# Reworking a nanobody against a bacterial DUF3224 protein

The target is a bacterial DUF3224 domain-containing protein, or possibly one domain of it: MHAHATGSFSISMTPATAPQRAGRTSLGRVLLEKVYAGDLVATAKGEMLNAVTDTQGAAGYVAMEAITGVLEGREGSFVAQHAGTMADGRQQLTIVIVPHSGTGQLTGISGTLAIRIENGQHFYDIDYSLPE

The starting binder is a nanobody: QLQLVESGGGLVQPGGSLRLSCEASGFTSGIDIMGWYRQAPGKQRELVAFISSDGTINYADSVKGRFTISRDNAKNTVYLQMNSLRPEDTAIYYCAKFVRLDLGSIIVFKQYWGKGTPVTVSS

The two are predicted to dock like this:
Amino acid sequence: MHAHATGSFSISMTPATAPQRAGRTSLGRVLLEKVYAGDLVATAKGEMLNAVTDTQGAAGYVAMEAITGVLEGREGSFVAQHAGTMADGRQQLTIVIVPHSGTGQLTGISGTLAIRIENGQHFYDIDYSLPE
Amino acid sequence: QLQLVESGGGLVQPGGSLRLSCEASGFTSGIDIMGWYRQAPGKQRELVAFISSDGTINYADSVKGRFTISRDNAKNTVYLQMNSLRPEDTAIYYCAKFVRLDLGSIIVFKQYWGKGTPVTVSS
């Protein structure tokens, strides 16, 4: 089956290691924790690697987050993989559910996530599929 | 322009106390994390403690119960009270500031570092 879920989340981020540099670019590792509300009621834990350049508005990141909770009445967990860049006012952001990461009633889940930020509030959209 | 300036380091005997200060200047208000890292000779820089702008605090296990981090947002200053100092606390202590940047839907932290203040714990 194929479905769409939407809602909001809060995020807490904590630097995990001392920074590194590649020339004028800062590299960092950040621990993240999220609380999802709406169609997905869940908590998440994960890590982000980011690269922040000396050019204003130019940065990139990758992340993995393990999400545990209830998605539209189905209890389980799954992993979301993030890859994103920003430069010249243009954003590219891809968030996919890691294949075979689903557990419980979310076993076999696949799909993508999108993030919107409005007035400092974080919203998500999940397009997902489950077997049967 | 943008600066983090540490002070309060020095030589102290085991069991003694020091209070480190880090004044941040030139930064605009925003969501940030400030804290302290340390680097002993021949070792990697490691977290000591940090405090978020919302007051959330984290300590490394090795300093819990002995060190206290605090911040004064009006003075843009973070403090580290170090009690019951041990020889293994000997290191250069660096102030750090991590500024949250929201670049569209992408959230990253920009990092700023002080030059460090040496702390030596020796009899």
């Amino acid at each position: 089956m194929h479905a769409h879920a939407t809602g909001s989340f809060s995020i807490s981020m904590t630097p995990a290691t001392a920074p590194q540099r590649a020339g004028r670019t800062s590299l960092g590792r950040v621990l993240l924790e999220k609380v999802y509300a709406g169609d997905l009621v869940a908590t998440a834990k994960g890590e982000m690697l980011n690269a922040v350049t000396d050019t204003q508005g130019a940065a990139g990141y990758v992340a993995m987050e393990a999400i545990t909770g209830v998605l539209e009445g189905r209890e389980g967990s799954f992993v979301a993989q993030h890859a994103g860049t920003m430069a010249d006012g243009r954003q590219q952001l891809t968030i996919v559910i890691v294949p075979h990461s689903g557990t419980g009633q979310l076993t076999g889940i696949s799909g993508t996530l999108a993030i919107r930020i409005e007035n400092g509030q974080h919203f998500y959209d999940i397009d997902y599929s489950l077997p049967e | 322009q943008l600066q983090l300036v540490e002070s309060g380091g020095g030589l102290v005997q085991p069991g003694g106390s020091l209070r480190l200060s880090c004044e941040a200047s030139g930064f605009t208000s925003g969501i940030d994390i400030m804290g302290w890292y340390r680097q002993a000779p021949g070792k990697q820089r490691e977290l000591v403690a940090f405090i978020s702008s919302d007051g959330t605090i984290n300590y490394a296990d090795s300093v819990k119960g002995r060190f206290t981090i605090s911040r004064d947002n009006a003075k843009n200053t973070v403090y580290l009270q170090m009690n019951s100092l041990r020889p293994e606390d000997t290191a250069i202590y660096y102030c750090a500031k991590f500024v949250r940047l929201d670049l569209g839907s992408i959230i990253v932290f920009k990092q700023y570092w002080g030059k460090g203040t040496p702390v030596t714990v020796s009899s």

The site lies mostly on the target's β-strands, where nonpolar side chains such as M13, V30, V52 and M86 mix with polar ones such as N50, Q91 and H122. The nanobody covers this surface mainly with CDR3, its third antigen-binding loop. Its CDR1 and CDR2 touch target P15 and T14, while its framework meets a target loop at A18 and P19.

Residues are numbered sequentially along each chain, without an antibody numbering scheme. All structures and changes in binding here come from computation, not measurement. Each candidate is made from, and compared with, the best design so far, called the parent sequence.

## I106L

Replacing I106 with leucine is predicted to be harmful. The binder's isoleucine rests against target Y61, G84, T85 and Q91, but the leucine candidate cannot be placed reliably. Since these side chains differ only in branching, shape may matter here as well as hydrophobicity.

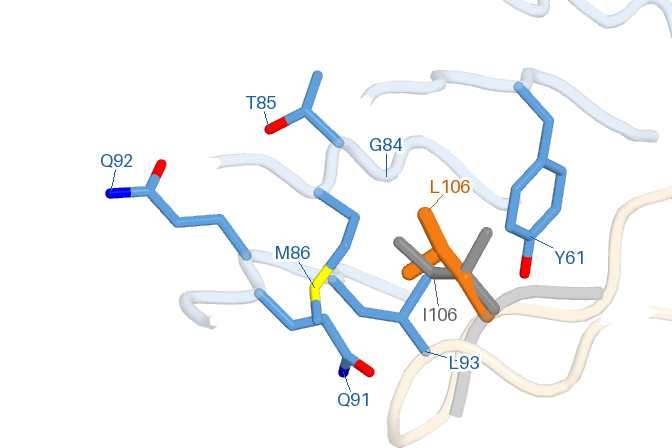
I106L, with the old side chain in gray, the new one in orange, and target residues including Y61, G84, T85 and Q91 in blue. The close-ups each come from a single predicted structure, whose polar contacts are dashed; the description keeps to bonds found in a majority of the models.

## V108I

With V108I, predicted affinity is lower. The valine sits against target N50, V52 and A59. There may be little room for an extra carbon, though the candidate yields no trustworthy structure to check.

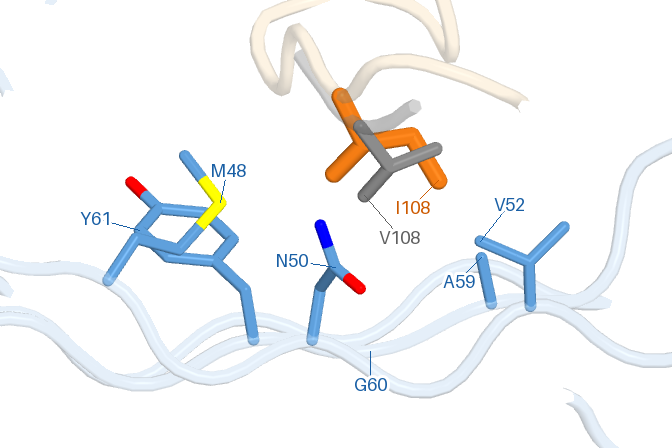
V108I beside target N50, V52, A59 and Y61.

## K110Q

The K110Q candidate is predicted to bind more weakly. Lysine lies against target V52, and glutamine is both shorter and uncharged. The new binding geometry is uncertain, so either difference could be responsible.

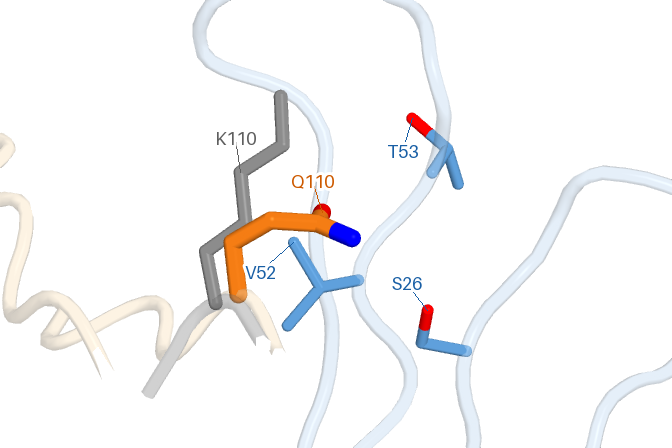
K110Q laid onto the parent's pose, near target S26, V52 and T53.

## I106F

Phenylalanine at position 106 lowers predicted affinity. No dependable pose emerges, but a plausible reading is that the ring fits poorly where isoleucine nestles between target Y61, G84, T85 and Q91.

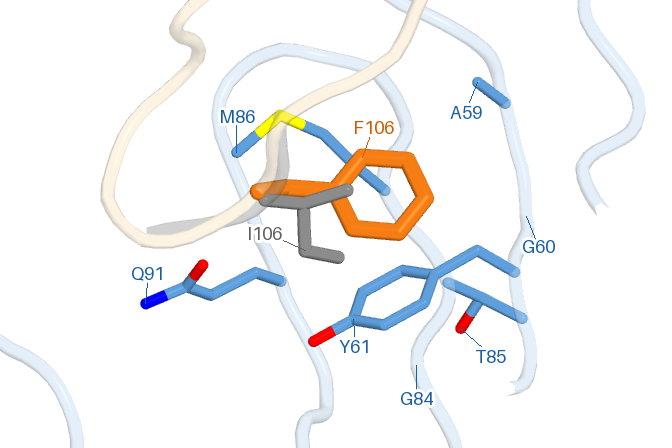
I106F among target Y61, G84, T85, M86 and Q91.

## R100Y and L103S

Together, R100Y and L103S are predicted to be helpful, and this candidate becomes the parent sequence. At position 100, arginine's hydrogen bond to target H122 gives way to tyrosine contacts with target P15 and V30. At 103, leucine touches target G57 and M86, whereas serine keeps M86 and hydrogen-bonds to target Q91 through its backbone.

The whole binder also shifts. Its I31 reaches target M13 and P15, and its Y37 bonds to the backbone of target P19, while its F50 and F98 leave target T14 and P15. With so much moving, this comparison cannot credit either substitution alone.

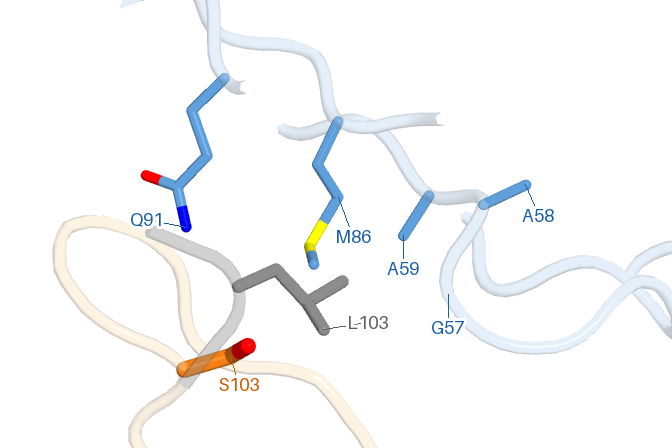
L103S near target G57, M86 and Q91.

## F109L

The F109L candidate is predicted to bind more tightly and is carried forward. In the shifted parent, phenylalanine lies against target P19, S26, N50 and V52. Leucine settles instead on target M13, P15 and V30, a nonpolar patch that seems to suit a compact aliphatic side chain.

The pose moves again. Binder F50 and F98 recover their earlier partners, binder I31 and Y37 lose their recent gains, and binder Y100 now hydrogen-bonds to the backbone of target M13.

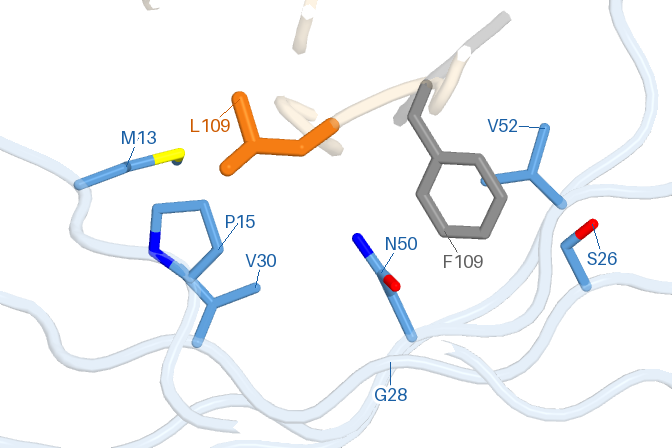
F109L with target M13, P15, S26, V30, N50 and V52.

## V108I revisited

On the updated parent sequence, V108I is predicted to be harmful. Valine contacts target N50, V52 and Y61, while isoleucine meets target A59 and M86 instead. The larger residue apparently cannot use valine's seat, and a new contact between binder I107 and target F9 does not compensate.

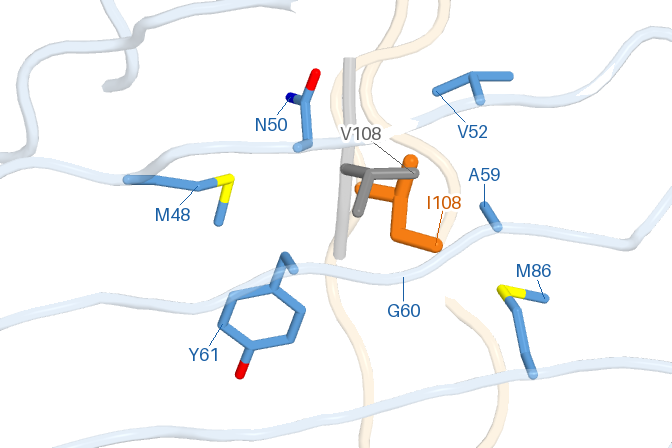
V108I among target N50, V52, A59, Y61 and M86.

## Y100R

Restoring arginine with Y100R leaves predicted affinity about the same, so the parent keeps tyrosine. Both residues lean on target M13, and the hydrogen bond to the target backbone simply moves from M13 to I11. This hints that L103S mattered more in the earlier pair, although F109L has since changed the context.

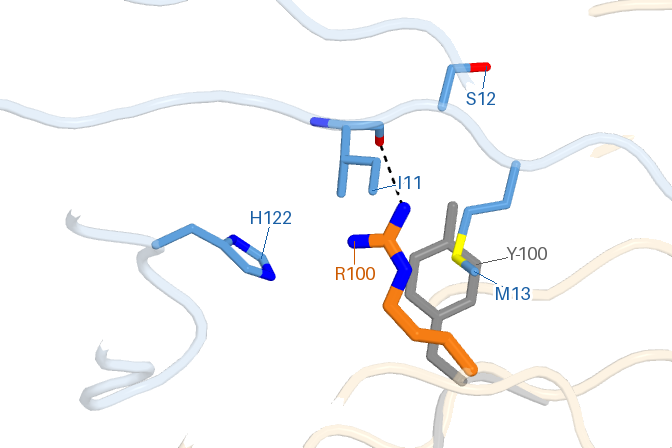
Y100R beside target I11, S12, M13 and H122.

## S103Y

Predicted affinity falls with S103Y. Tyrosine retains serine's contact with target M86 and its backbone bond to target Q91, and also reaches target G57. Nearby, binder S105 gains hydrogen bonding to Q91, but binder Y100 loses its bond to target M13, and binder D102 and I106 part from target I117 and Q91, respectively. Bulk at 103 may unsettle the rest of the loop.

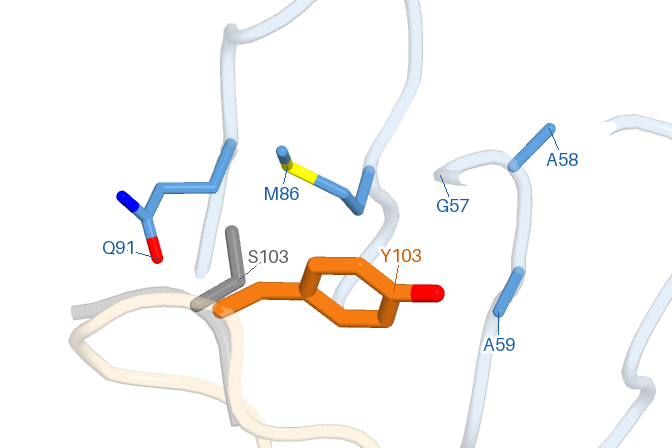
S103Y near target G57, A59, M86 and Q91.

## Y100E and S103Y

Combining Y100E with S103Y is predicted to be harmful. Glutamate only grazes target M13 and lacks tyrosine's hydrogen bond to its backbone, while binder Y103 again adds contact with target G57. Because S103Y alone is already unfavorable, glutamate's share is unclear.

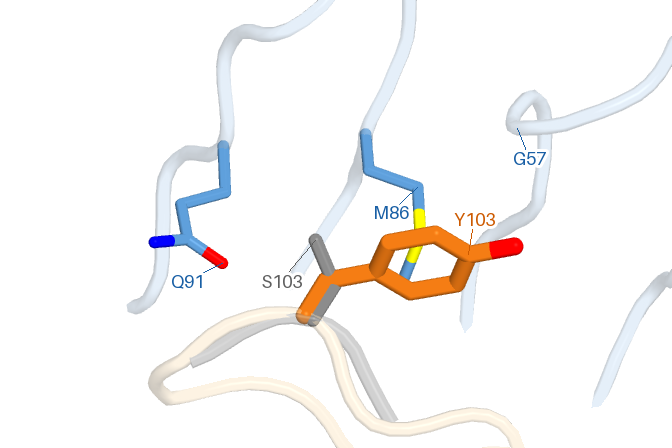
The S103Y substitution of this pair, with target G57, M86 and Q91.

## I106T

The I106T candidate is predicted to bind far more weakly. In this parent, isoleucine is surrounded by target Y61, G84, T85, M86, Q91 and L93. With threonine, no convincing complex is found. Threonine keeps the β-branch but is smaller and carries a hydroxyl, probably a poor match for this largely nonpolar pocket.

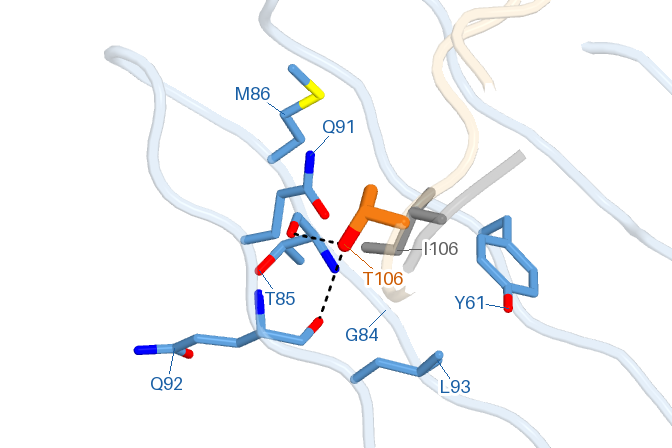
I106T among target Y61, G84, M86, Q91 and L93.

## L101F and V108H

Predicted affinity is much lower when L101F and V108H come together. Leucine 101 only brushes target V52 and M86, and phenylalanine finds no lasting partner. Histidine 108 gives up valine's hold on target N50, V52 and Y61, keeping just a faint touch on M86. Given the V108I results, a large polar ring at 108 is the likelier cause, but neither substitution is tested alone.

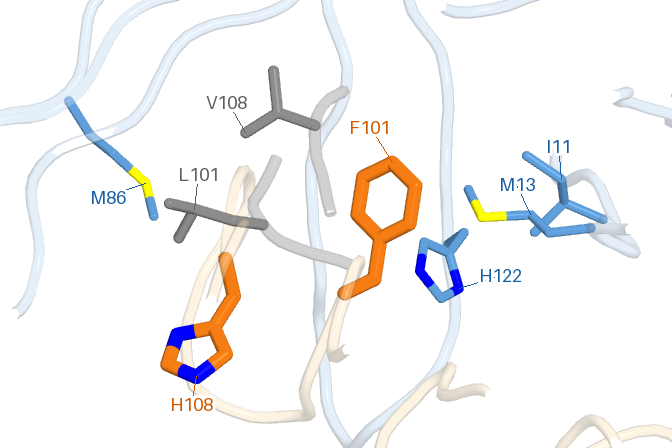
V108H and L101F, with the old binder laid onto the new pose, near target I11, M13, M86 and H122.

## L109E

L109E is predicted to be very harmful. Leucine covers target M13, P15 and V30, none of which offers a partner for a negative charge. The glutamate candidate has no reliable pose, but the cost of stripping water from a carboxylate is a likely explanation.

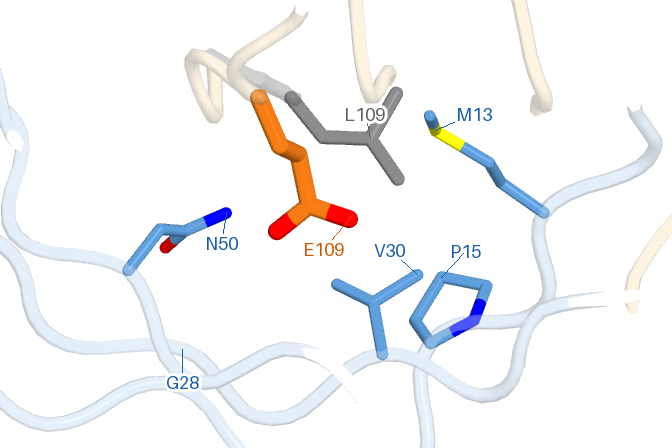
L109E beside target M13, P15, V30 and N50.

## G104S

G104S is predicted to be harmless but brings no gain, so glycine stays. The backbone-to-backbone hydrogen bond with target I117 survives, and serine adds a bond to target Q91. That may be offset by binder S103 letting go of target M86 and Q91, and binder D102 leaving target I117.

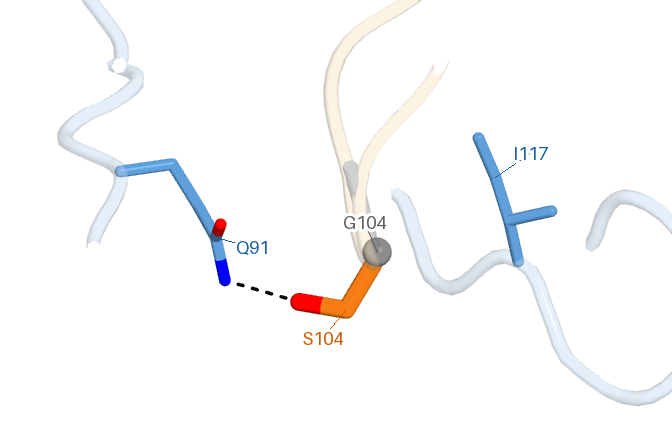
G104S with target Q91 and I117.

## Y100I

With Y100I, predicted affinity is essentially unchanged, and the parent sequence stands. Isoleucine still touches target M13 but cannot make tyrosine's hydrogen bond. That bond appears dispensable, perhaps because other contacts form, including a bond from binder D102 to target H122.

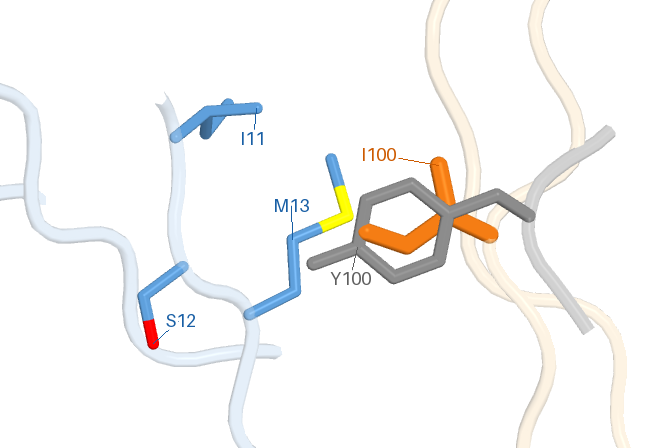
Y100I next to target I11, S12 and M13.

## F50Y and S105I

The candidate carrying F50Y and S105I is predicted to bind more weakly. In CDR2, tyrosine keeps phenylalanine's contact with target T14 and adds a hydrogen bond to it. In CDR3, isoleucine trades serine's contact with target I115 for target Q91 and L93, while binder I106 loses Q91. The new isoleucine may crowd its neighbor, though the two substitutions' effects cannot be separated.

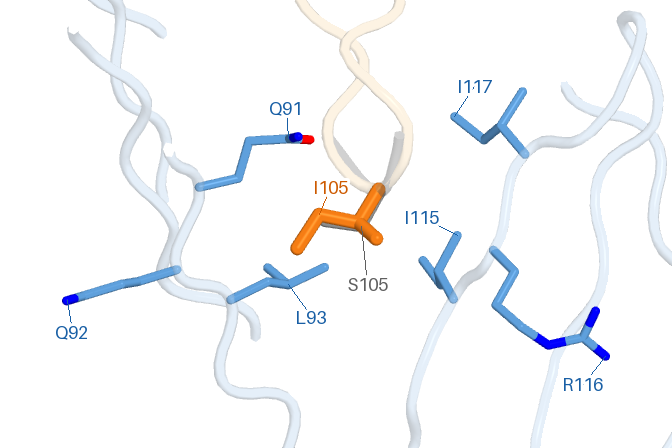
S105I among target Q91, L93, I115 and I117.

## D102E

D102E raises predicted affinity and joins the parent sequence. Aspartate rests against target I117, whereas glutamate hydrogen-bonds to target H122. The charge is the same, so the extra methylene probably helps by bringing the carboxylate within easier reach of the histidine.

Other changes may contribute. Binder I107 gains target F9, and the backbone of binder L109 bonds to target N50. Meanwhile, binder S103 loses its backbone bond to target Q91, and binder I106 leaves target L93.

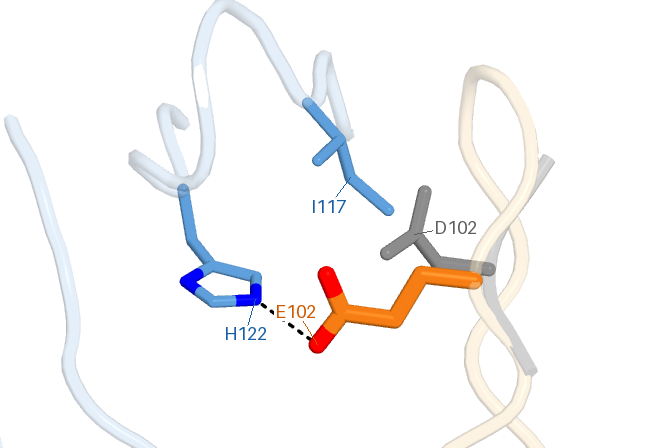
D102E beside target I117 and H122.

## G104Y

G104Y is predicted to be neutral and is not kept. Tyrosine preserves glycine's backbone pairing with target I117, lies against target Q91 and R116, and adds a backbone hydrogen bond to Q91. Binder I106 exchanges target Q91 for L93, and binder I107 loses target F9, so gains and losses may cancel.

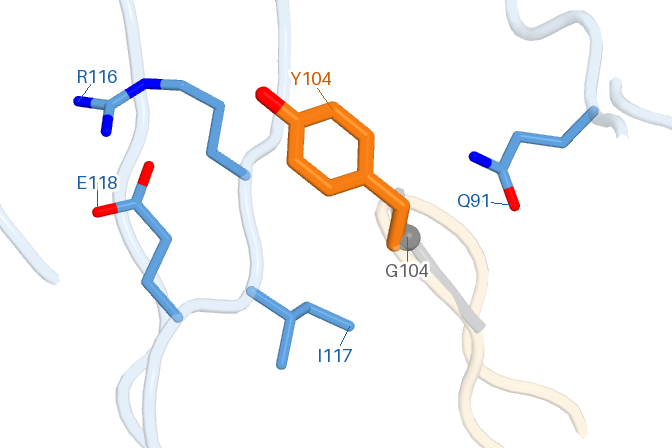
G104Y near target Q91, R116, I117 and E118.

## The resulting design

The best design overall carries R100Y, D102E, L103S and F109L: QLQLVESGGGLVQPGGSLRLSCEASGFTSGIDIMGWYRQAPGKQRELVAFISSDGTINYADSVKGRFTISRDNAKNTVYLQMNSLRPEDTAIYYCAKFVYLESGSIIVLKQYWGKGTPVTVSS

It is predicted to bind far more tightly than the starting nanobody, with moderate confidence in the modelled interface. All four substitutions lie in CDR3.

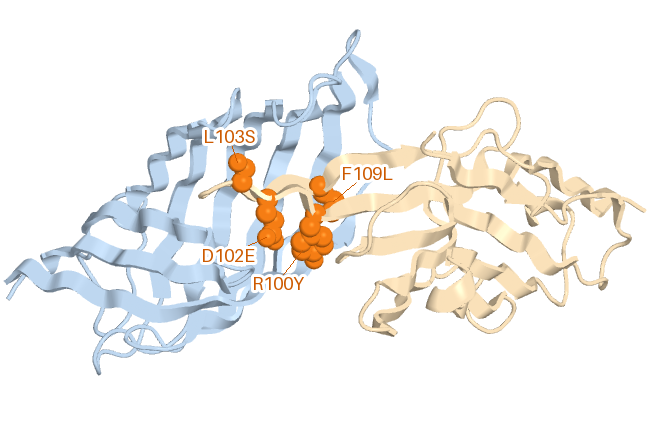
The whole final complex, with the target in pale blue, the binder in pale orange, and side chains that differ from the start as orange spheres.

## What this target wants from a binder

The predictions favor a CDR3 that lays closely fitting aliphatic side chains across the target's strands. Binder I106 sits by target Y61 and M86, where leucine, phenylalanine and especially threonine fare worse. Binder V108 meets target N50, V52 and Y61 and is best left small. At binder position 109, leucine suits target M13, P15 and V30 better than phenylalanine and far better than glutamate. Binder I107, never varied, extends this surface to target F9 and I117.

Around that core, the predictions prefer glutamate at binder position 102 to reach target H122, a small serine at 103 beside target Q91, and lysine over glutamine at 110. Binder position 100 is more forgiving, accepting tyrosine, arginine or isoleucine against target M13. So is 104, where glycine, serine and tyrosine all keep the backbone bond to target I117.

The changes to avoid, on these predictions, are added bulk at binder positions 103, 108 and possibly 105, and above all polar or charged side chains in the aliphatic core.